A glutamate flanked by histidines on a helix marks this site on the IrrE N-terminal-like domain-containing protein, the target of the nanobody examined here. All structures and outcomes below are predictions from a structural model, plausible but not checked by experiment.

Target sequence: MERSRPARIRIAGRRWAVQYKRRTEGRAFGLCDYDAHTITIRDGMKSVEEADTLIHETFHALIHSAGIVFPDAMSEEQVVRALASGLAGVLADNPRLLAHLAQLLRDKQ

Starting nanobody: EVQLVESGGGVVQPGGSLRLSCVASRISFSAYAMAWYRQTPGNQRDWLATIRGGDIKDYADSVKGRFTVSRDNAKNTVYLQMNSLRPEDTALYYCRDLNYHYWGQGTLVTVSS

Computed backbone of the complex, before any changes:
């Protein structure tokens, strides 16, 4: 449901716009625009693919915000793809973990 | 600031091959998504190929099977290998950084007898 999609998220203390488009530059599933602080997600993906892509682009935004530079022998995209897919799987397979993390983070606020 | 410099264009006969290079002039990589486009006079730039990291590649139907995009992170370079070239491939070829909106200056490819 489109109402559950956030139009803006905060990443590393900075507001990022999130937009969905049927056609994306370079036919990409997702893209970070580092200048505009915008994440674009291709519309029409299955829920699991959308979740994976959101996490994937959020990792890129976090890496960029932290100034992390990967050495030549290591690909940022390979690392982010593995971690985003893995994290999405962990959360999907462990709903009690996800619920507990949400409770813990709410209690700290 | 990232600068993109394309090279490898030239004149080639139909059926021939060329390899284009796009060098990012910064010391560190800034982009995980790079793409190639081309432009003929009076027309918009057409997307040809995208590479994410070093292994996720997508192609426009008009070049699929003939063009291959690749990336060498140690050299900050993206390549476009063009095989089985046709006169319709004559254009100014651009690389693009999809994360910072940078374009190169373009390299001219002419395919003629």
């Amino acid at each position: 449901m489109e109402r559950s999609r956030p139009a803006r998220i905060r990443i590393a203390g900075r507001r990022w716009a999130v937009q969905y488009k049927r056609r994306t530059e370079g036919r990409a599933f997702g893209l970070c625009d580092y200048d505009a602080h915008t994440i674009t997600i291709r519309d029409g993906m299955k829920s699991v693919e959308e979740a994976d892509t959101l996490i994937h682009e959020t990792f890129h935004a976090l890496i960029h915000s932290a100034g992390i530079v990967f050495p030549d022998a290591m690909s940022e995209e390979q690392v982010v793809r593995a971690l985003a897919s893995g994290l999405a799987g962990v959360l999907a397979d462990n709903p009690r973990l996800l619920a507990h993390l949400a409770q813990l983070l709410r209690d700290k606020q | 600031e990232v600068q993109l410099v394309e090279s490898g264009g030239g004149v080639v006969q139909p059926g021939g091959s060329l390899r284009l290079s796009c060098v990012a002039s910064r010391i560190s990589f800034s982009a995980y998504a790079m793409a190639w486009y081309r432009q003929t006079p009076g027309n918009q730039r057409d997307w040809l190929a995208t590479i994410r990291g070093g292994d996720i590649k997508d192609y426009a139907d008009s070049v699929k099977g003939r063009f291959t995009v690749s990336r060498d992170n140690a050299k900050n370079t993206v390549y476009l290998q063009m095989n089985s070239l046709r006169p319709e491939d004559t254009a100014l070829y651009y690389c693009r950084d999809l994360n910072y909106h940078y374009w190169g200056q373009g390299t001219l490819v002419t395919v003629s007898s």

Numbering is sequential along each chain and follows no antibody scheme. Changed residues always belong to the binder, and the partners they touch belong to the target. At the start, the glutamate, target Glu57, meets binder Tyr32 in CDR1 and Arg52 in CDR2, while CDR3 lies along target Leu31 through Tyr34.

The first candidate changes Gly53 to Asp in CDR2, where the glycine grazes Ser75 and Glu77. It ranks lower than the start. Asp53 hydrogen-bonds to Ser75 and rests against Glu77, but binder Arg52 loses its bond to His56 and binder Asp55 its salt bridge to Arg81, which may outweigh the gain.

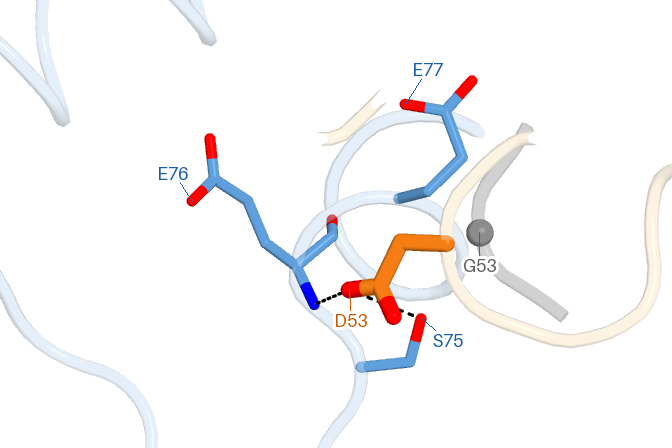
Gly53 to Asp near target Ser75, Glu76 and Glu77, with the old residue gray, the new one orange and the target blue. Throughout, dashed lines are the polar contacts of just the one model drawn; the text follows the consensus of the predictions, so the two can differ.

The next combines Tyr32 to Leu, Gly53 to Asp and Ile56 to Tyr. Tyr32 lies against Cys32 and His60 and hydrogen-bonds to Glu57 and the Cys32 backbone, while Ile56 in CDR2 contacts Arg81. Predicted affinity rises, and this becomes the working design. Leu32 has no stable partner, Asp53 forms a salt bridge with Arg81, and Tyr56 lies against Phe29 and bonds to its backbone. Since Asp53 alone ranks lower, the benefit seems to depend on one or both accompanying changes.

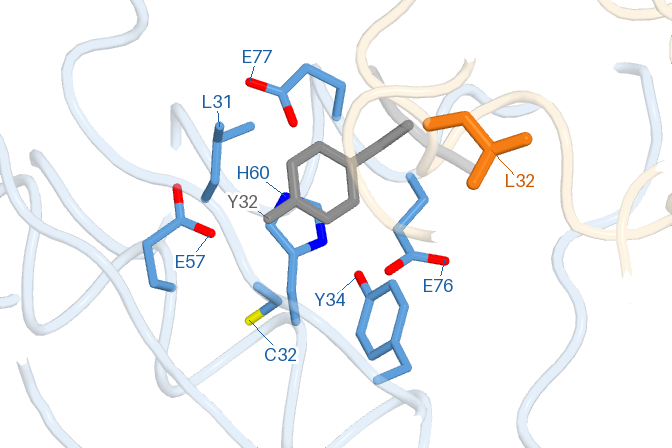
Tyr32 to Leu near target Cys32, Glu57 and His60.

Ile27 to Met, Asp53 to Pro and Tyr56 to Ser replace residues that contact Val69, Glu77 and Arg81, and Phe29, respectively. The candidate ranks far lower. It cannot be placed reliably on the target, so contacts offer no explanation, though proline may distort CDR2.

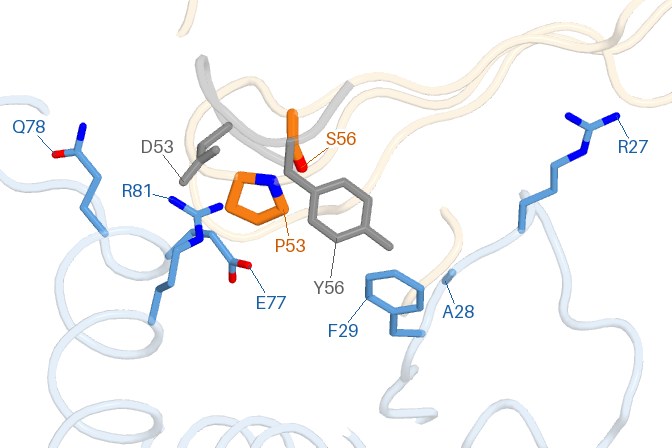
Asp53 to Pro and Tyr56 to Ser near target Phe29, Glu77 and Arg81.

Arg52 to Ala changes a side chain that forms salt bridges with Glu57 and Glu77 and bonds to the backbone of target Gly30. Predicted affinity falls sharply, and no dependable binding arrangement emerges. The long, positive arginine probably anchors CDR2 between the glutamates, which a methyl group cannot do.

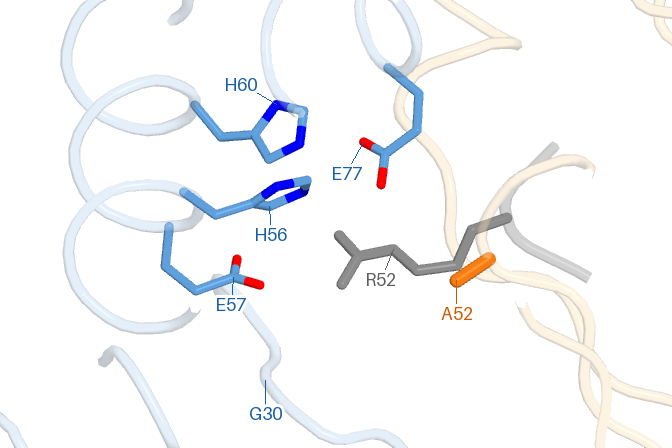
Arg52 to Ala near target Gly30, Glu57 and Glu77.

Ser30 to Gly in CDR1 is paired with Tyr56 to Arg. The serine skims Met74, Glu76 and Glu77, and the tyrosine holds Phe29. This candidate is predicted to bind much more weakly. Binder Gly30 makes only faint contact, and Arg56 lies against Arg81 instead of Phe29. Trading an aromatic contact for neighboring positive charges is a likely cost, despite a new bond from binder Tyr100 to His64.

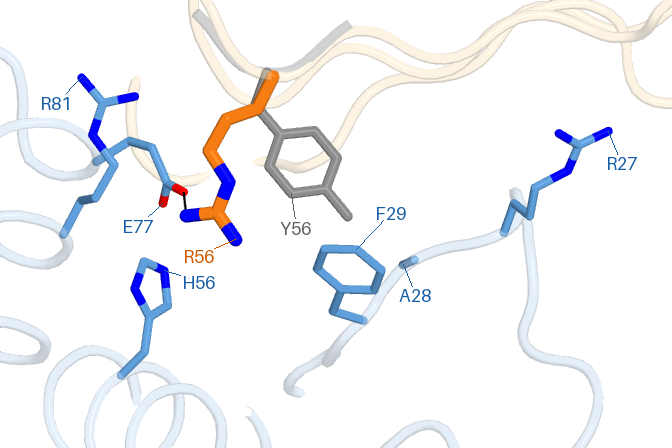
Tyr56 to Arg near target Phe29 and Arg81.

In CDR3, Tyr100 to Arg replaces a ring that rests on Tyr34 and Asp35. The result ranks far below the working design. Arginine keeps those neighbors, but among other shifts binder Tyr56 leaves Phe29 and binder His101 loses a bond to Glu25. The ring may therefore help seat the wider interface.

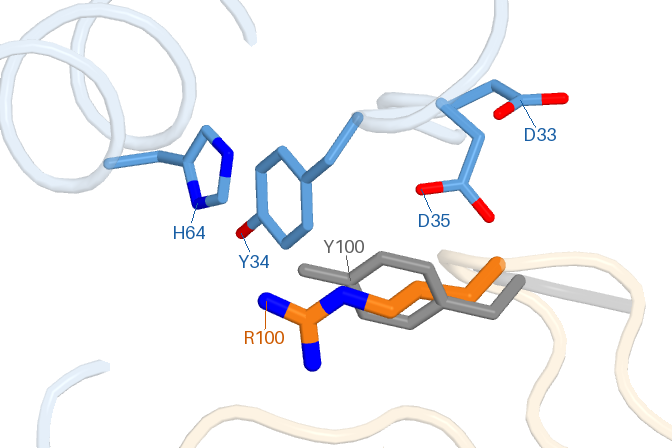
Tyr100 to Arg near target Tyr34, Asp35 and His64.

Ser30 to Asp and Tyr102 to Phe alter peripheral residues, the first close to Glu76 and Glu77, the second brushing Asp35. Predicted affinity falls. Asp30 only grazes Phe70, and Phe102 has no lasting contact. These contacts explain little, although added negative charge near the glutamates could be unfavorable.

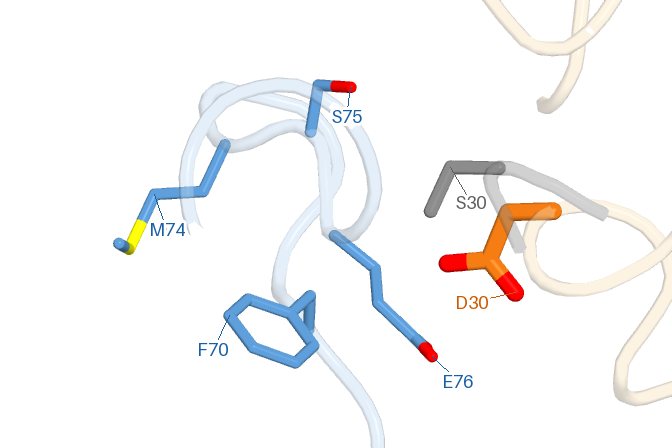
Ser30 to Asp near target Phe70, Met74 and Glu76.

Ala33 to Val enlarges a CDR1 residue that just reaches Leu31. The candidate ranks higher and becomes the working design. Valine sits against the leucine, probably filling a small hydrophobic gap. Binder Ser30 also settles against Ser75 and gains a backbone-to-backbone bond with Glu77, while binder Tyr37 replaces His101 in bonding to target Glu25.

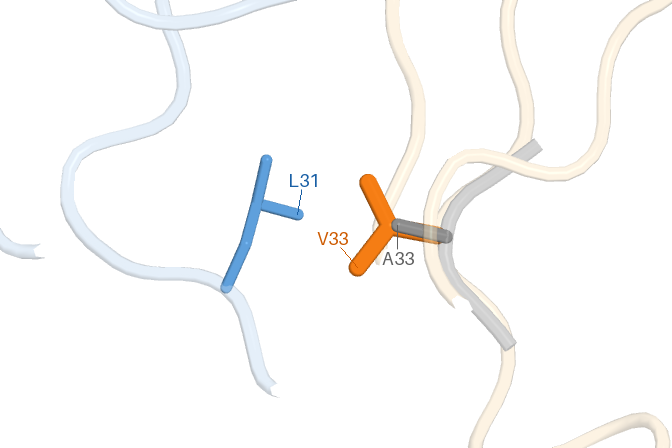
Ala33 to Val beside target Leu31.

Ser28 to Glu, Ser30 to Gly and Tyr100 to Asp come together. Ser28 skims Ile68 and Val69, Ser30 engages Ser75 through Glu77, and Tyr100 covers Tyr34 and Asp35. Binding is predicted to be much weaker. Glu28 remains marginal, binder Gly30 disengages, and Asp100 sits close to the like charge of Asp35. Binder Asp53 also loses its bridge to Arg81. Repulsion and lost contacts plausibly both contribute.

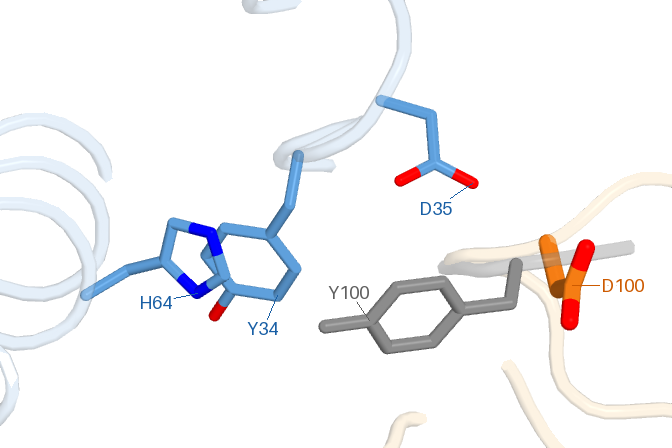
Tyr100 to Asp near target Tyr34, Asp35 and His64.

Arg52 to Ser shortens the residue that links to target Gly30, His56, Glu57 and Glu77. It ranks far lower. Serine only brushes Glu77 and Arg81, and binder Ser30 and Asp53 lose contacts too. A small polar group apparently cannot stand in for arginine's reach and charge.

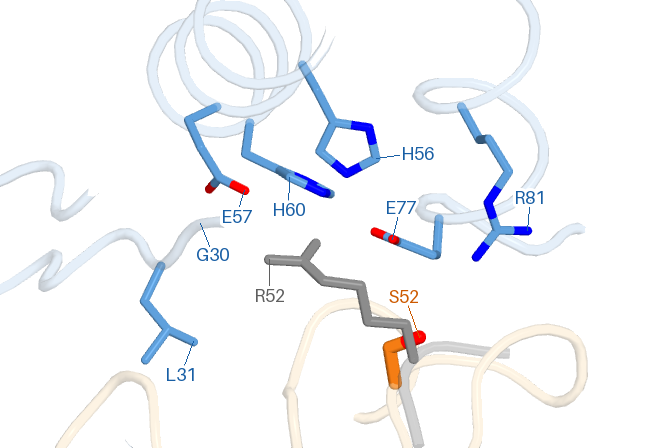
Arg52 to Ser near target His56, Glu57 and Glu77.

Another candidate carries Ser30 to His, Ala31 to Glu and Asp53 to Asn. Ser30 lies along Ser75 through Glu77, Ala31 touches Glu76, and Asp53 contacts Glu77, Gln78 and Arg81. Predicted affinity falls. Glu31 reaches Tyr34 and bonds to His64, but His30 and Asn53 make only glancing contact. The new interactions seem not to repay the lost backbone bonds and salt bridge.

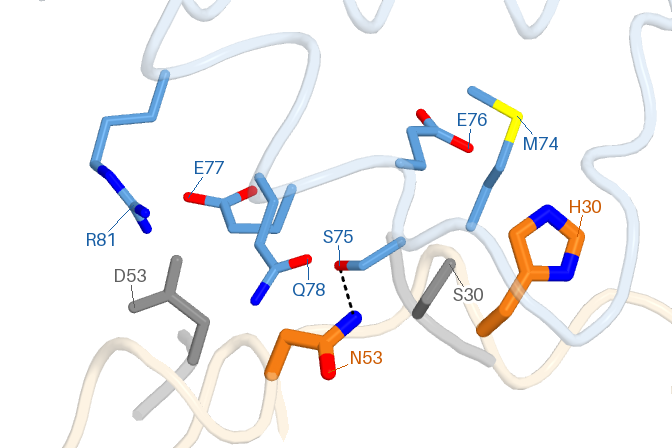
Ser30 to His and Asp53 to Asn near target Ser75, Glu76, Glu77 and Arg81.

Val33 to Ala and Arg96 to Asn change the valine against Leu31 and a CDR3 arginine paired with Glu25. The design is predicted to bind far more weakly. Ala33 scarcely reaches Leu31, Asn96 finds no steady partner, and the binder Ser30 and Tyr37 contacts that came with valine disappear. Losing the salt bridge probably compounds the cost of reverting position 33.

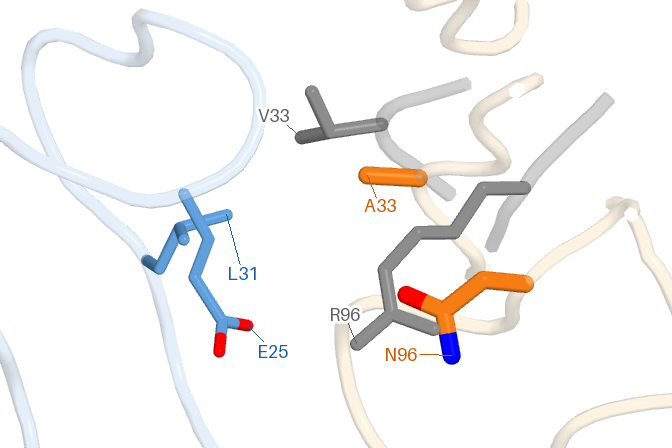
Arg96 to Asn and Val33 to Ala near target Glu25 and Leu31.

Ala31 to Gly removes the methyl group of a residue resting on Glu76. The ranking is essentially unchanged, and the working design keeps alanine. Glycine lightly touches His60 and Glu76, suggesting that the methyl contributes little.

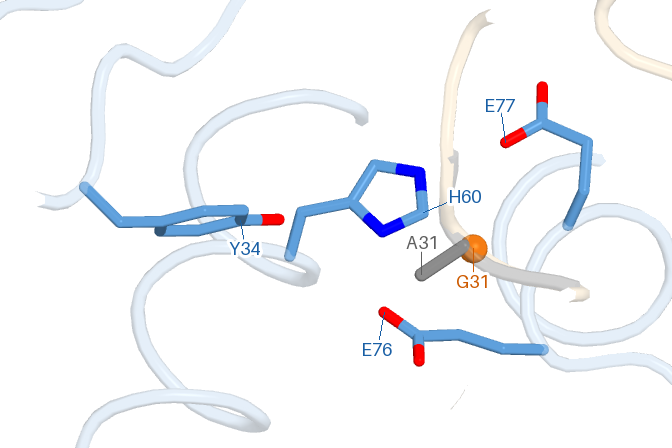
Ala31 to Gly near target His60 and Glu76.

Val33 to Thr, Arg52 to Ser and Asp55 to Gly replace the partners of Leu31, of Glu57 and Glu77, and of Arg81, respectively. This candidate ranks far lower, and its position on the target is uncertain. The earlier single changes suggest that losing Arg52 could suffice, so the other two cannot be judged.

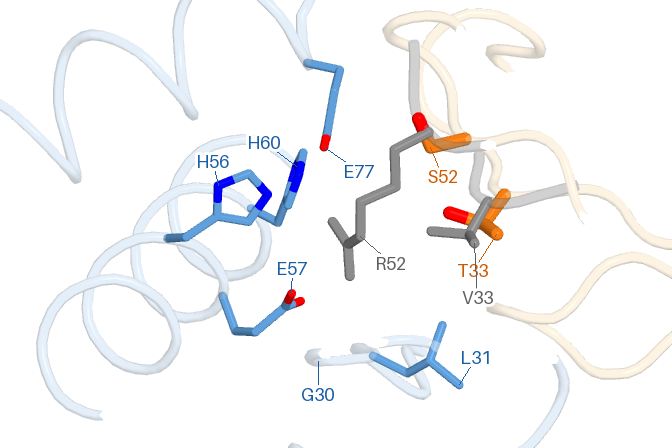
Arg52 to Ser and Val33 to Thr near target Leu31, Glu57 and Glu77.

Ala31 to Gly is next combined with His101 to Lys. The alanine contacts Glu76, and the CDR3 histidine hydrogen-bonds to Asp33. The candidate is predicted to bind more tightly, and both changes enter the working design. Lys101 forms a salt bridge with Glu25, alongside binder Arg96, while Gly31 touches the target only lightly and binder Tyr100 leaves Asp35. Because glycine alone makes little difference, the lysine is the likely source of the gain.

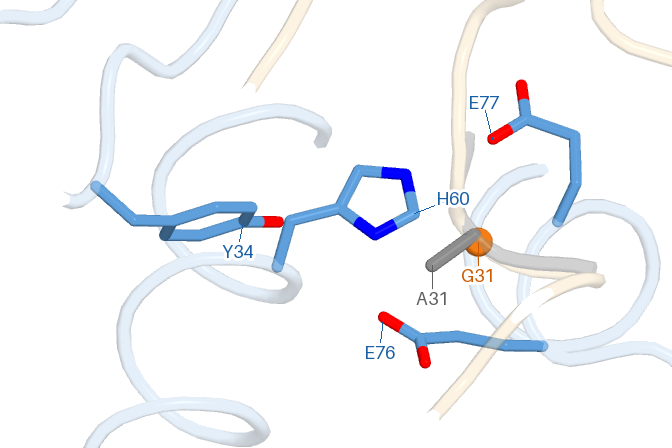
Ala31 to Gly near target His60, Glu76 and Glu77.

Leu98 to Trp enlarges a CDR3 side chain lying against Glu25 and Leu31. It ranks lower. Tryptophan additionally reaches Gly26 and Ala28, but binder Ser30 loses its hold on Ser75 through Glu77, and binder Arg52 comes close to the positive Arg81. The bulky ring may gain local contact by displacing the rest of the nanobody.

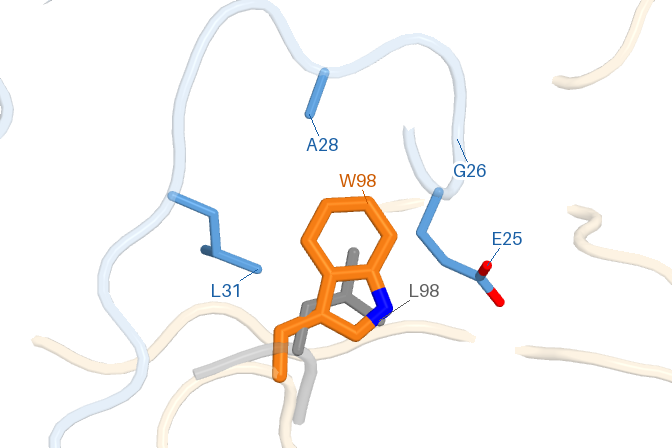
Leu98 to Trp near target Glu25, Gly26, Ala28 and Leu31.

Gly31 to Ser, Tyr56 to Arg and Lys101 to His change a glycine near Glu76, the ring on Phe29 and the lysine paired with Glu25. Predicted affinity falls steeply. Ser31 contacts Glu76, Arg56 presses against the like-charged Arg81, and His101 returns to Asp33. Repulsion and the loss of the Phe29 and Glu25 interactions are probable causes, though their shares are unknown.

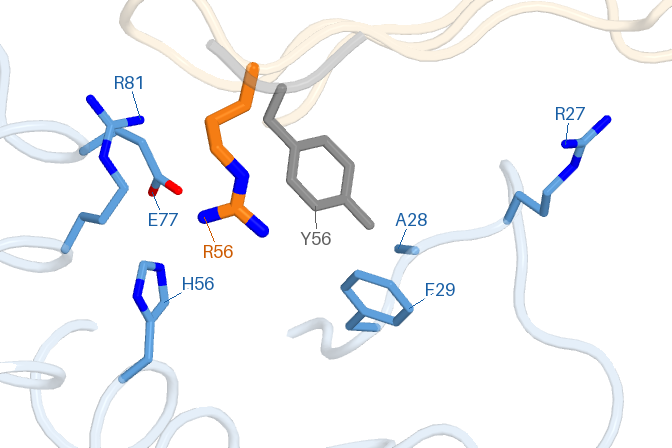
Tyr56 to Arg near target Phe29, Glu77 and Arg81.

Arg52 to Ser, Asp53 to Ser and Lys101 to His replace residues that form salt bridges with Glu57 and Glu77, with Arg81, and with Glu25. The candidate ranks far lower. The serines both contact Glu77, Ser53 through hydrogen bonds, and His101 bonds to Asp33, while binder Ser30 loses its grip. Neutral hydrogen bonds appear to be a poor exchange for these charge pairs.

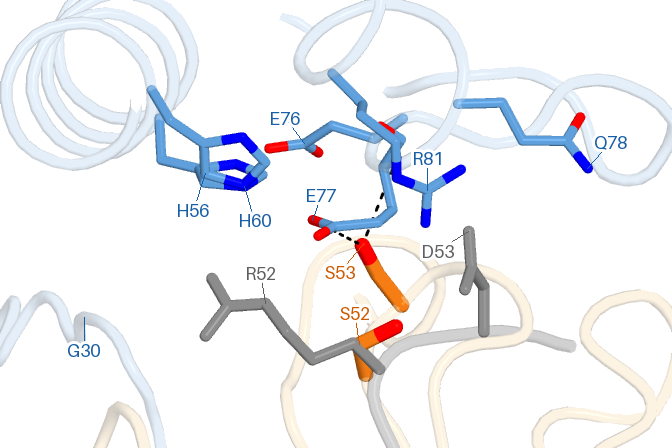
Arg52 to Ser and Asp53 to Ser near target Gly30, Glu77 and Arg81.

Arg52 to Ser, Tyr56 to Arg and Tyr100 to Gly change the arginine between the glutamates, the ring on Phe29, and the ring that meets Tyr34 and His64. Much weaker binding is predicted. Ser52 hardly reaches Glu77, Arg56 again adjoins Arg81, and Gly100 has no stable contact. Each could plausibly contribute, as earlier changes at these positions suggest.

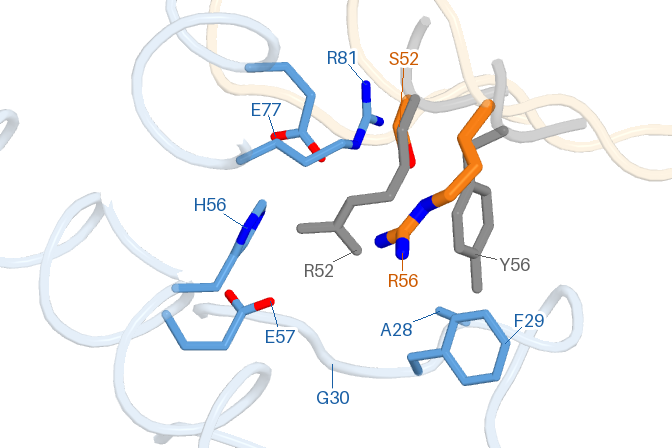
Arg52 to Ser and Tyr56 to Arg near target Phe29, Glu57, Glu77 and Arg81.

The best design overall carries Ala31 to Gly, Tyr32 to Leu, Ala33 to Val, Gly53 to Asp, Ile56 to Tyr and His101 to Lys. It ranks far higher than the start, and its interface is predicted with confidence.

Final nanobody: EVQLVESGGGVVQPGGSLRLSCVASRISFSGLVMAWYRQTPGNQRDWLATIRDGDYKDYADSVKGRFTVSRDNAKNTVYLQMNSLRPEDTALYYCRDLNYKYWGQGTLVTVSS

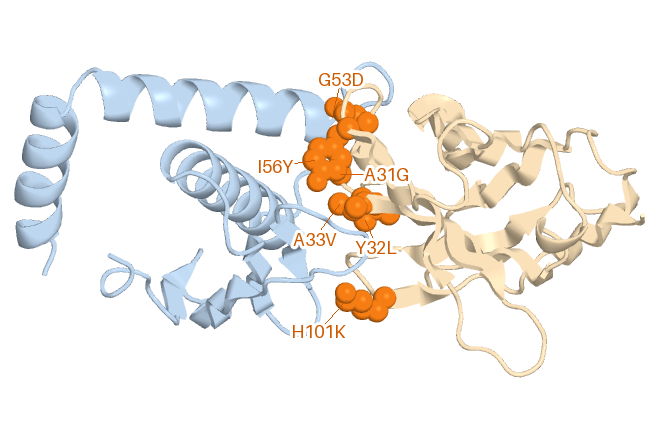
The final complex, with the target pale blue, the binder pale orange and the side chains that differ from the start as orange spheres.

The predictions favor a binder that matches this target's charges patch by patch. Binder Arg52 is the clearest requirement, with the length and positive charge to reach target Glu57 and Glu77. Binder Arg96 and Lys101 suit target Glu25, while Asp53 and Asp55 suit target Arg81, although Asp53 is favored only in the company of Leu32 and Tyr56. Aromatic side chains are preferred at binder position 56, against Phe29, and at 100, against Tyr34. Moderately sized hydrophobic residues, binder Val33 and Leu98, fit target Leu31, and the small binder Ser30 lies along the backbone of Glu76 and Glu77. Binder Trp47, Thr50 and Asp58 cover target Gly26 and Arg27, but no candidate tests them.

The predictions disfavor shortening Arg52, replacing Tyr100 and enlarging Leu98 to tryptophan. On the evidence of combined changes, they also disfavor replacing Ser30, putting a positive charge at position 56 beside target Arg81, and putting a negative one at 100 beside target Asp35. An added local contact is not expected to help when it costs the more important interactions elsewhere.